# Substitutions in an antibody Fv against a bacterial sensor kinase

The starting design is an antibody Fv that sits against a mostly helical surface of its target, a sequence from a PAS/PAC sensor hybrid histidine kinase of Burkholderiales. All structures and binding effects described here are inferred by computation, not observed in experiments.

Target: MNTTAEAGGGAAAGRRILLVDDSVDAALALSMLLEAFGHRVRTEHDGTRALACIDEFKPDVVVLDIGLPGMSGFDVAREMRKRDVTKHALLLALTGWGSDADRQEARDAGFDHHLTKPVTIADLEALLK

Starting design: VH: EVQLVQSGAEVKKPGSSVKVSCKASGGSLKKEIISWVRQAPGQGLEWMGAIIPKVEKANYAQKFQGRVTITADESTSTAYMELSSLRSEDTAVYYCARLNIRHLTFDYWGQGTLVTVSS VL: NFMLTQPHSVSESPGKTVTISCTRSSGSIRAGYVQWYQQRPGSAPTTVIYENSKRPSGVPDRFSGSIDSSSNSASLTISGLKTEDEADYYCQSLGNNIFESVFGGGTKLTVL

Here is the predicted structure of the unmutated complex.
């Protein structure tokens, strides 16, 4: 039996972060920054793929673009709150220049916090402490 | 420890191109972000662009879009910056620098390459 | 994108304290980390402050960095000025595009 060693960022307490954003370049940049800060990151670009990976990846944190094509980010968050593997995960919404209505709907869908795009590593690290 | 060594100074005519090399020693470029920053005489630092060799993605400042090409050769651990359609205003020292993405700082710089564009 | 504005020059006597400002034109100064570089003539820049207020190994503790949200600015403070501190100083933050950097215009520090 091949025992997997603990992730290479082991000196600092790293999080398992699922990053869901349909912008490939934004996801790439943010994932590289988060990995450099000691986290283990998986990226997906739509809600269906995000929900398909959670049983395997078991994220502690989900950073989720509300404006996903197809299945909305609100629906993804509602589904994650129903599933044992993600129901207690930290859910962070990514919004455009947001309305107060969008913020209230994110809270109702089960997000813990929201961030206005573009998202910086400083914003995320403040929430992940 | 990474060391960045750049190619030597060049004198160019207006309308021509220049290609400056930046060789990394002590490591692979695969996990590096290599940026190019120039400085005209008596002027400040100006970011030109960067490359992420792992995914072969380059990104350029809007001012240089269409004139600059940044590439990397993993087999020689060397990054390149090519600037075309040179003008006298392009006379500058051209630096390559590694962006340390954990600390968000340029922690290693090449020695700089003076490019002089004169008619 | 945004701009970072620095005074063109500052001067102060040895042993005194100088502060160099770096004001961000749009968006919050807190949205990005601010780095500071020292550059002497003929040399590449070197980092003196990163992540707003951290010093690299070998940088004296008389160099300090800070952020002020009310003025939307960062500051580099050098106490106990020495003649060797005479140099150009640049602030920098990551920009809005993938790994883009924005530099301030630079400040010439004269120690007289």
């Amino acid at each position: 039996m091949n025992t997997t060693a603990e992730a290479g960022g082991g000196a600092a307490a790293g999080r398992r972060i699922l990053l869901v954003d349909d912008s490939v370049d934004a996801a790439l940049a943010l994932s590289m920054l988060l990995e450099a800060f000691g986290h283990r990151v998986r990226t997906e670009h739509d809600g269906t793929r995000a929900l398909a990976c959670i049983d395997e990846f078991k994220p502690d944190v989900v950073v989720l673009d509300i404006g996903l094509p197809g299945m909305s980010g609100f629906d993804v968050a509602r589904e994650m709150r129903k599933r044992d593997v993600t129901k207690h995960a930290l859910l962070l919404a990514l919004t455009g220049w947001g309305s107060d209505a969008d913020r209230q709907e994110a809270r109702d869908a089960g997000f813990d916090h929201h961030l206005t795009k573009p998202v910086t590593i400083a914003d995320l690290e403040a929430l992940l402490k | 420890e990474v060391q960045l060594v750049q190619s030597g100074a060049e004198v160019k005519k207006p309308g021509s191109s220049v290609k400056v090399s930046c060789k990394a020693s002590g490591g692979s470029l695969k996990k590096e972000i290599i940026s190019w920053v120039r400085q005209a005489p008596g002027q400040g630092l100006e970011w030109m662009g960067a490359i992420i060799p792992k995914v072969e993605k380059a990104n350029y400042a809007q001012k240089f879009q269409g004139r600059v090409t940044i590439t990397a050769d993993e087999s020689t651990s060397t990054a390149y910056m090519e600037l075309s359609s040179l003008r006298s205003e392009d006379t500058a020292v051209y630096y390559c620098a590694r962006l340390n993405i954990r600390h968000l700082t340029f922690d290693y710089w090449g020695q700089g390459t003076l490019v002089t564009v004169s008619s | 994108n945004f701009m970072l504005t620095q005074p063109h020059s500052v001067s102060e006597s040895p042993g005194k304290t100088v502060t160099i400002s770096c004001t961000r034109s749009s968006g919050s100064i807190r949205a990005g980390y601010v780095q500071w570089y020292q550059q002497r003539p003929g040399s590449a820049p070197t980092t003196v402050i990163y992540e707003n207020s951290k010093r690299p190994s070998g940088v004296p503790d008389r160099f300090s960095g800070s952020i002020d949200s009310s003025s939307n600015s960062a500051s580099l403070t050098i106490s106990g000025l020495k003649t060797e501190d005479e140099a150009d100083y640049y602030c920098q933050s990551l920009g809005n595009n993938i790994f883009e950097s924005v530099f301030g215009g630079g400040t010439k520090l004269t120690v007289l």

The prefixes H: and L: mark the binder's heavy and light chains, each numbered sequentially rather than by an antibody scheme. Unprefixed residues belong to the target.

Much of the starting interface is hydrophobic. In CDR-L3, L:Phe99 lies against target Ala29, Met32 and Leu33, and L:Ile98 meets Ala29. In CDR-H3, H:Ile101 covers Met32 and Ala36, while H:Arg102 rests on Ala36 and Phe37. CDR-H2 places H:Ile52 on Met32 and forms a salt bridge from H:Lys57 to Asp25. CDR-L1 reaches a second segment, where L:Tyr33 contacts Ile121 and Ala122 and the backbone of L:Ala31 hydrogen-bonds to Thr120.

Each variant is made from, and compared with, the best design so far, called the template.

## 1. L:Phenylalanine 99 to tryptophan

L:Phe99 spans target Ala29, Met32 and Leu33, and tryptophan enlarges its ring system. When it comes to this substitution, predicted binding gets much worse. The variant has no reliably modelled pose, so its contacts are unknown. The indole probably fits poorly in a space that suits a phenyl ring. The template is unchanged.

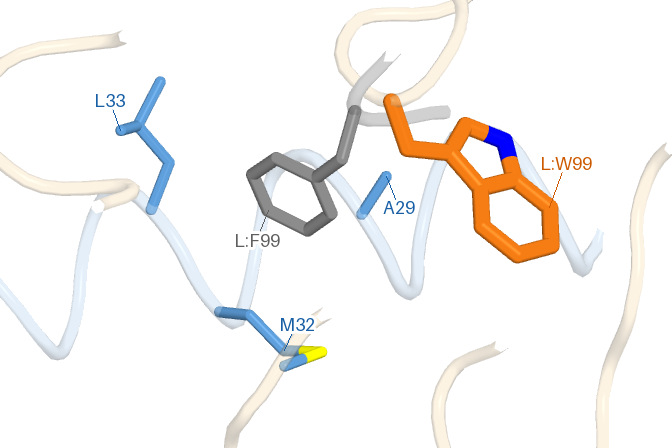
L:Phenylalanine 99 (gray) to tryptophan (orange), with target Ala29, Met32 and Leu33 in blue. Only one of the repeated predictions is pictured each time, with dashes for its possible hydrogen bonds; the text counts only contacts that most of the models share.

## 2. L:Asparagine 96 to tryptophan

L:Asn96, in CDR-L3, only grazes target Pro118. Introduced into the template, tryptophan produces a loss in predicted binding. The complex cannot be modelled with confidence. A bulky ring may crowd this edge of the interface or disturb a loop shape that asparagine supports. Asparagine stays.

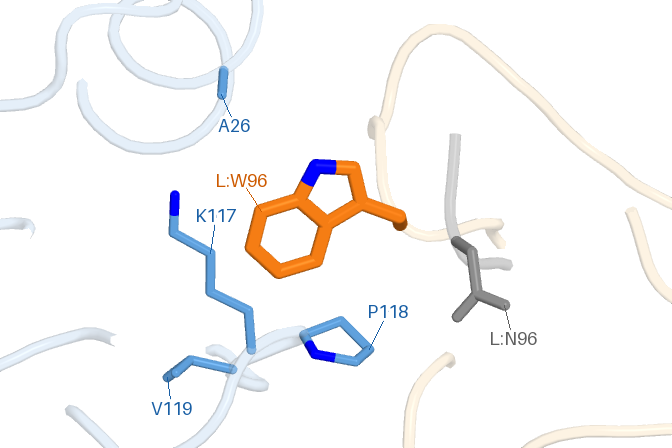
L:Asparagine 96 to tryptophan, with target Ala26, Lys117, Pro118 and Val119.

## 3. L:Phenylalanine 99 to leucine

Leucine offers target Ala29, Met32 and Leu33 a smaller, branched hydrophobic partner in place of L:Phe99. With this substitution, computed binding comes out far weaker than for the template. No dependable pose emerges. Together with the tryptophan result, this suggests that the site requires a particular size and shape as well as hydrophobicity. Phenylalanine is retained.

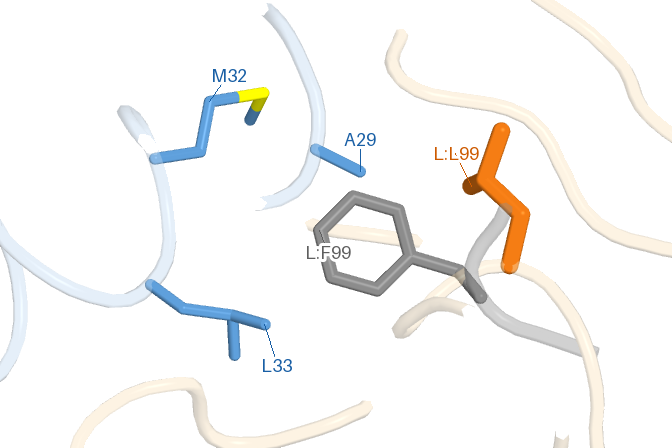
L:Phenylalanine 99 to leucine, overlaid on the template's pose, with target Ala29, Met32 and Leu33.

## 4. L:Tyrosine 33 to proline

L:Tyr33 rests against target Ile121 and Ala122. The predicted outcome of placing proline here is a greatly destabilized complex. The variant's placement is uncertain. Proline removes the aromatic surface, lacks an amide hydrogen and restricts the backbone, so both lost packing and a distorted CDR-L1 are plausible causes. The template keeps tyrosine.

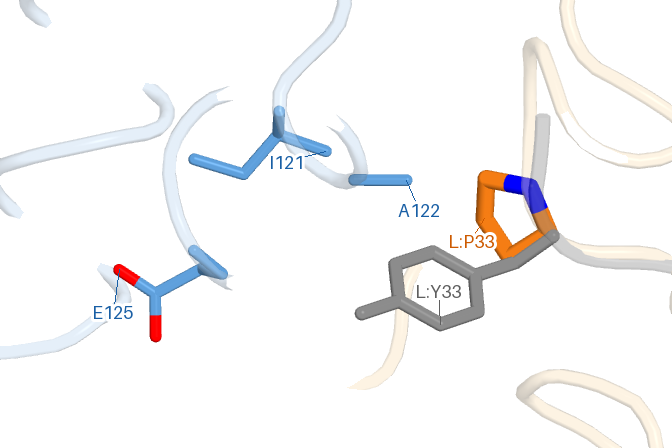
L:Tyrosine 33 to proline, overlaid on the template's pose, with target Ile121, Ala122 and Glu125.

## 5. H:Leucine 104 to lysine

H:Leu104, in CDR-H3, makes only marginal contact with target Leu33 and Ile121. Computationally, the lysine variant binds very unfavorably compared with the template. It yields no trustworthy pose. The likely difficulty is a charge placed among nonpolar side chains, where it would shed water without gaining a partner. Leucine remains.

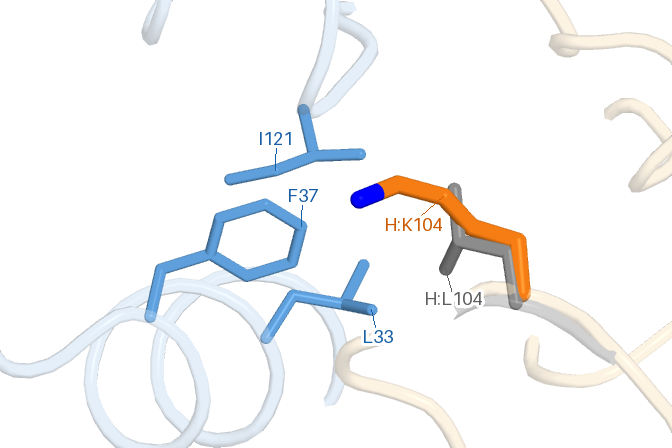
H:Leucine 104 to lysine, overlaid on the template's pose, with target Leu33, Phe37 and Ile121.

## 6. H:Isoleucine 101 to methionine

H:Ile101 covers target Met32 and Ala36. When it comes to methionine at this position, predicted binding gets better. H:Met101 keeps the Met32 contact and gives up Ala36, while nearby H:Leu104 now settles against target Phe37. A flexible, unbranched side chain may let CDR-H3 seat more closely, so part of the benefit could arise elsewhere in the loop. This variant becomes the template.

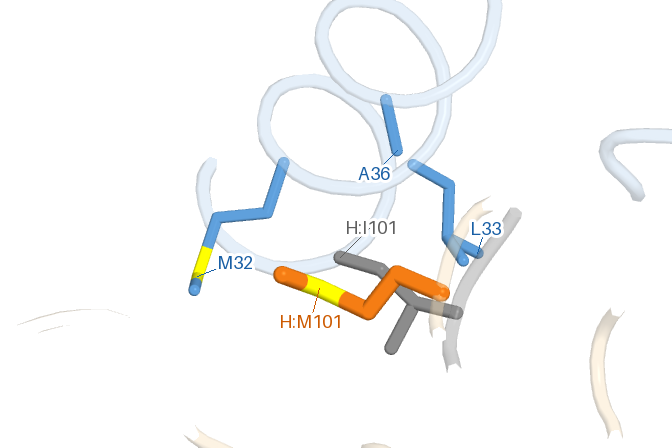
H:Isoleucine 101 to methionine, with target Met32, Leu33 and Ala36.

## 7. L:Glycine 32 to glutamine

L:Gly32, in CDR-L1, has no persistent contact with the target. Introduced into the template, glutamine produces a gain in predicted binding. L:Gln32 lies against target Thr120. Its slender, polar side chain probably fills unused space while remaining compatible with the threonine and surrounding water. The substitution is carried forward alongside H:Met101.

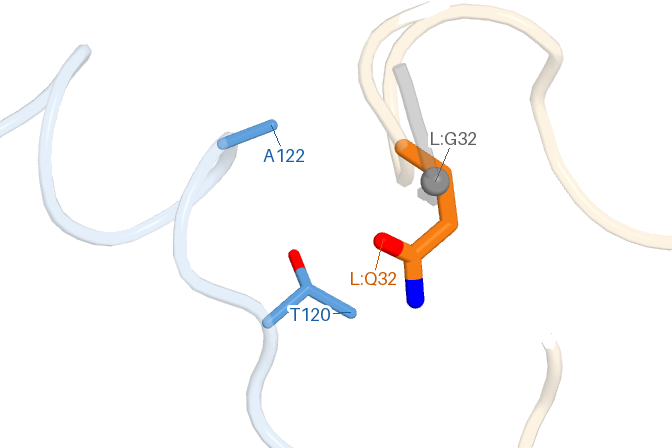
L:Glycine 32 to glutamine, with target Thr120 and Ala122.

## 8. L:Phenylalanine 99 to leucine

Leucine is now tested in a template containing H:Met101 and L:Gln32, where L:Phe99 still touches target Ala29, Met32 and Leu33. With this substitution, computed binding again comes out far weaker. The pose is again unresolved. The gains in other loops apparently cannot compensate for losing the flat ring, and phenylalanine stays.

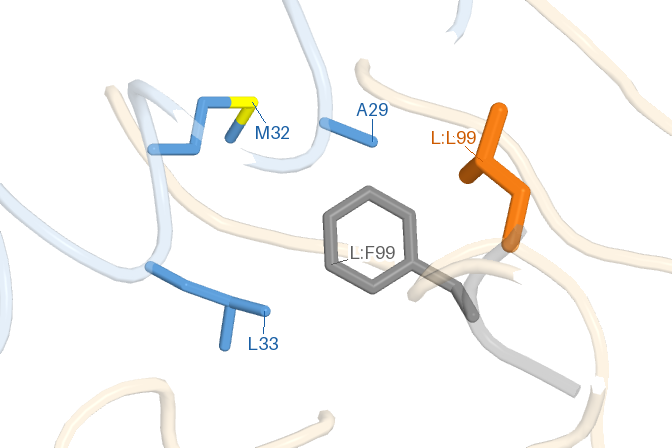
L:Phenylalanine 99 to leucine, with target Ala29, Met32 and Leu33.

## 9. L:Alanine 31 to phenylalanine

L:Ala31 hydrogen-bonds through its backbone to target Thr120. The predicted outcome of substituting phenylalanine is a less stable complex. The backbone bond survives, but the ring adds no steady contact. A nonpolar ring is probably a poor match for a neighborhood that includes Thr120 and the acidic Asp123. The variant is set aside.

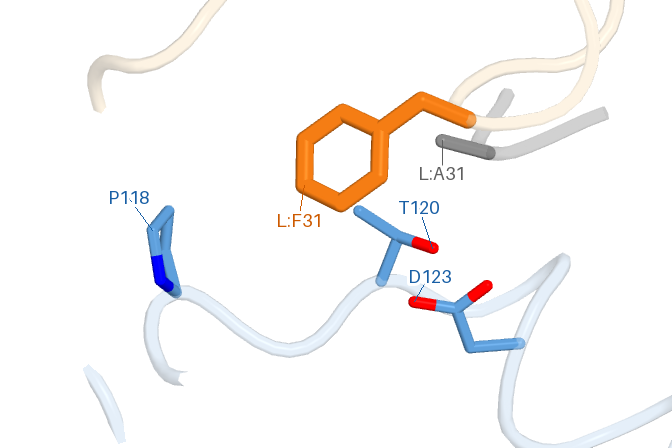
L:Alanine 31 to phenylalanine, with target Pro118, Thr120 and Asp123.

## 10. L:Isoleucine 98 to glutamine

In the current template, L:Ile98 touches target Asp25 and Ala29. Computationally, the glutamine variant binds comparably to the template. L:Gln98 keeps the Ala29 contact but loses Asp25. The position may be exposed enough to accept either a polar or a nonpolar side chain. Isoleucine is retained.

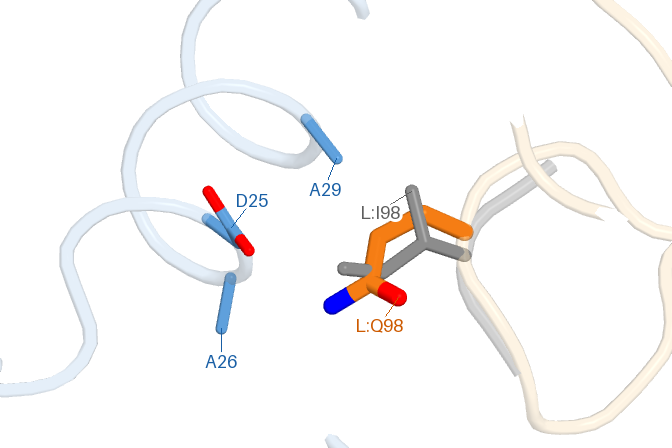
L:Isoleucine 98 to glutamine, with target Asp25, Ala26 and Ala29.

## 11. L:Leucine 94 to lysine

L:Leu94, in CDR-L3, just brushes target Leu33. When it comes to lysine here, predicted binding gets much worse. No reliable pose is found, and so slight a contact does not explain so large a loss. Leucine may support the loop from within, or the charge may be poorly tolerated near Leu33. The template stands.

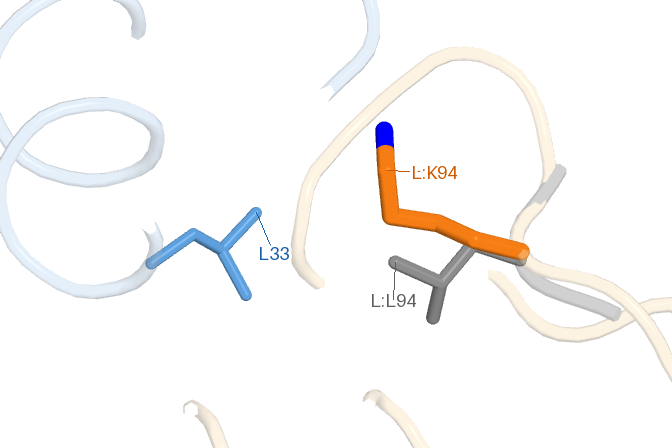
L:Leucine 94 to lysine, overlaid on the template's pose, with target Leu33.

## 12. H:Leucine 104 to tyrosine

H:Leu104 has rested against target Phe37 since variant 6. Introduced into the template, tyrosine produces a large loss in predicted binding. Its contacts cannot be assigned with confidence. Tyrosine and lysine are both longer than leucine and end in polar groups, which suggests a confined, nonpolar site. Leucine is kept.

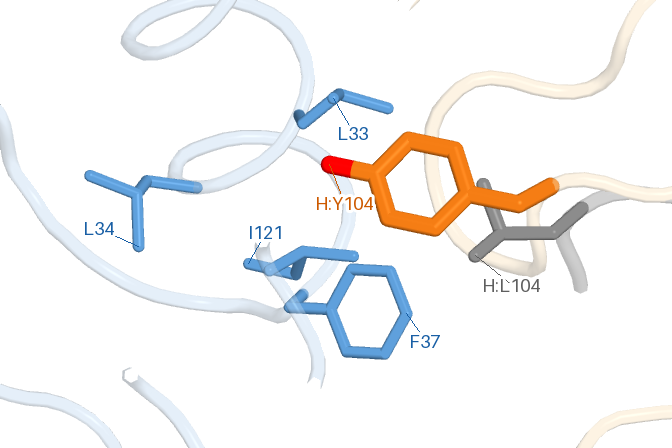
H:Leucine 104 to tyrosine, overlaid on the template's pose, with target Leu33, Leu34, Phe37 and Ile121.

## 13. L:Glutamine 32 to tyrosine

L:Gln32 contacts target Thr120. With tyrosine in its place, computed binding comes out far weaker than for the template. The variant has no well-defined pose. Space that accommodates a flexible glutamine may be too narrow for a rigid aromatic ring. Glutamine remains.

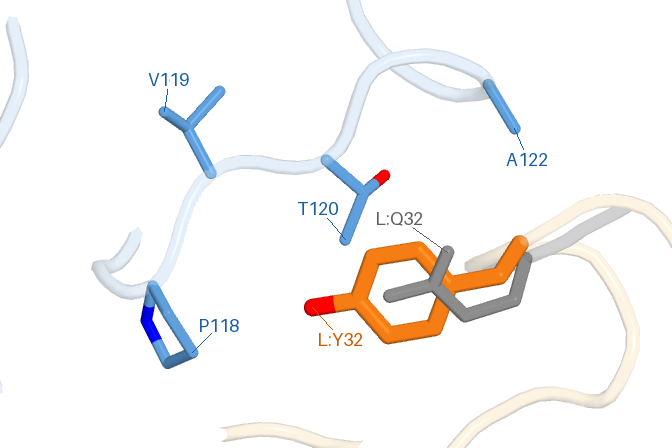
L:Glutamine 32 to tyrosine, overlaid on the template's pose, with target Pro118, Val119, Thr120 and Ala122.

## 14. L:Alanine 31 to lysine

L:Ala31 still engages target Thr120 only through a backbone hydrogen bond. Computationally, the lysine variant binds favorably compared with the template. L:Lys31 preserves that bond, adds hydrogen bonds to the backbone of target Thr116 and Pro118, lies along Thr120 and Asp123, and forms a salt bridge with Asp123. The contrast with phenylalanine suggests that the gain comes from a flexible chain delivering positive charge to a cluster of oxygen atoms. This variant becomes the template.

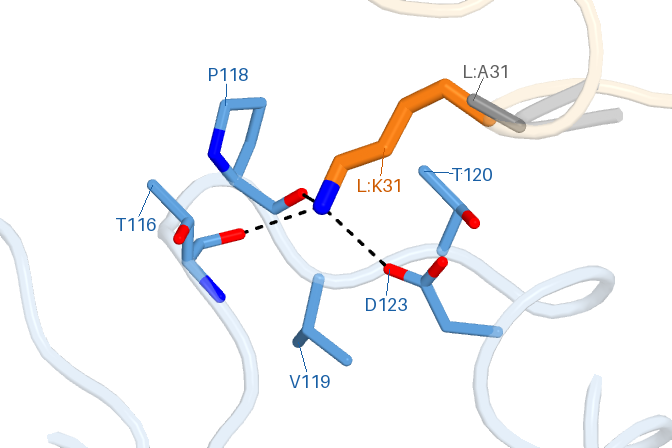
L:Alanine 31 to lysine, with target Thr116, Pro118, Val119, Thr120 and Asp123.

## The resulting design and the target's preferences

The best design overall is variant 14, which combines H:isoleucine 101 to methionine, L:glycine 32 to glutamine and L:alanine 31 to lysine. It is predicted to bind far better than the starting design, and its interface is modelled with confidence.

Final design: VH: EVQLVQSGAEVKKPGSSVKVSCKASGGSLKKEIISWVRQAPGQGLEWMGAIIPKVEKANYAQKFQGRVTITADESTSTAYMELSSLRSEDTAVYYCARLNMRHLTFDYWGQGTLVTVSS VL: NFMLTQPHSVSESPGKTVTISCTRSSGSIRKQYVQWYQQRPGSAPTTVIYENSKRPSGVPDRFSGSIDSSSNSASLTISGLKTEDEADYYCQSLGNNIFESVFGGGTKLTVL

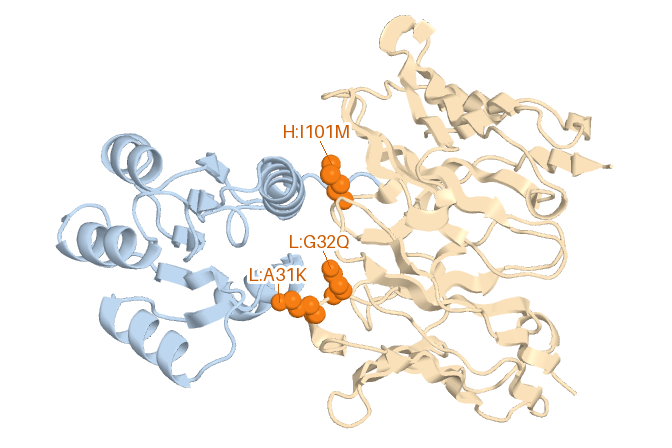
The whole final complex, with the target in pale blue, the binder in pale orange and side chains that differ from the start as orange spheres.

The predictions favor closely fitted hydrophobic side chains along the target helix from Ala29 to Phe37. These are a phenyl ring at L:Phe99, a flexible chain at H:Met101, which in the final model touches Met32 and Leu33, and a compact aliphatic group at H:Leu104 against Phe37. The aromatic L:Tyr33 links Phe37 to Ile121 and Ala122. H:Ile52, H:Arg102 and the salt bridge from H:Lys57 to Asp25 remain in the interface, although no variant tests them.

Around target Thr120 and Asp123, the predictions favor flexible polar side chains, with glutamine at L:32 and positively charged lysine at L:31. Position L:98 accepts isoleucine or glutamine about equally.

The predictions disfavor the aromatic replacements tried at L:31, L:32, L:96 and H:104, proline at L:33, and either leucine or tryptophan at L:99. They also disfavor lysine at H:104 and L:94, beside the hydrophobic patch. On this surface, an added charge is expected to help where the target offers it polar partners.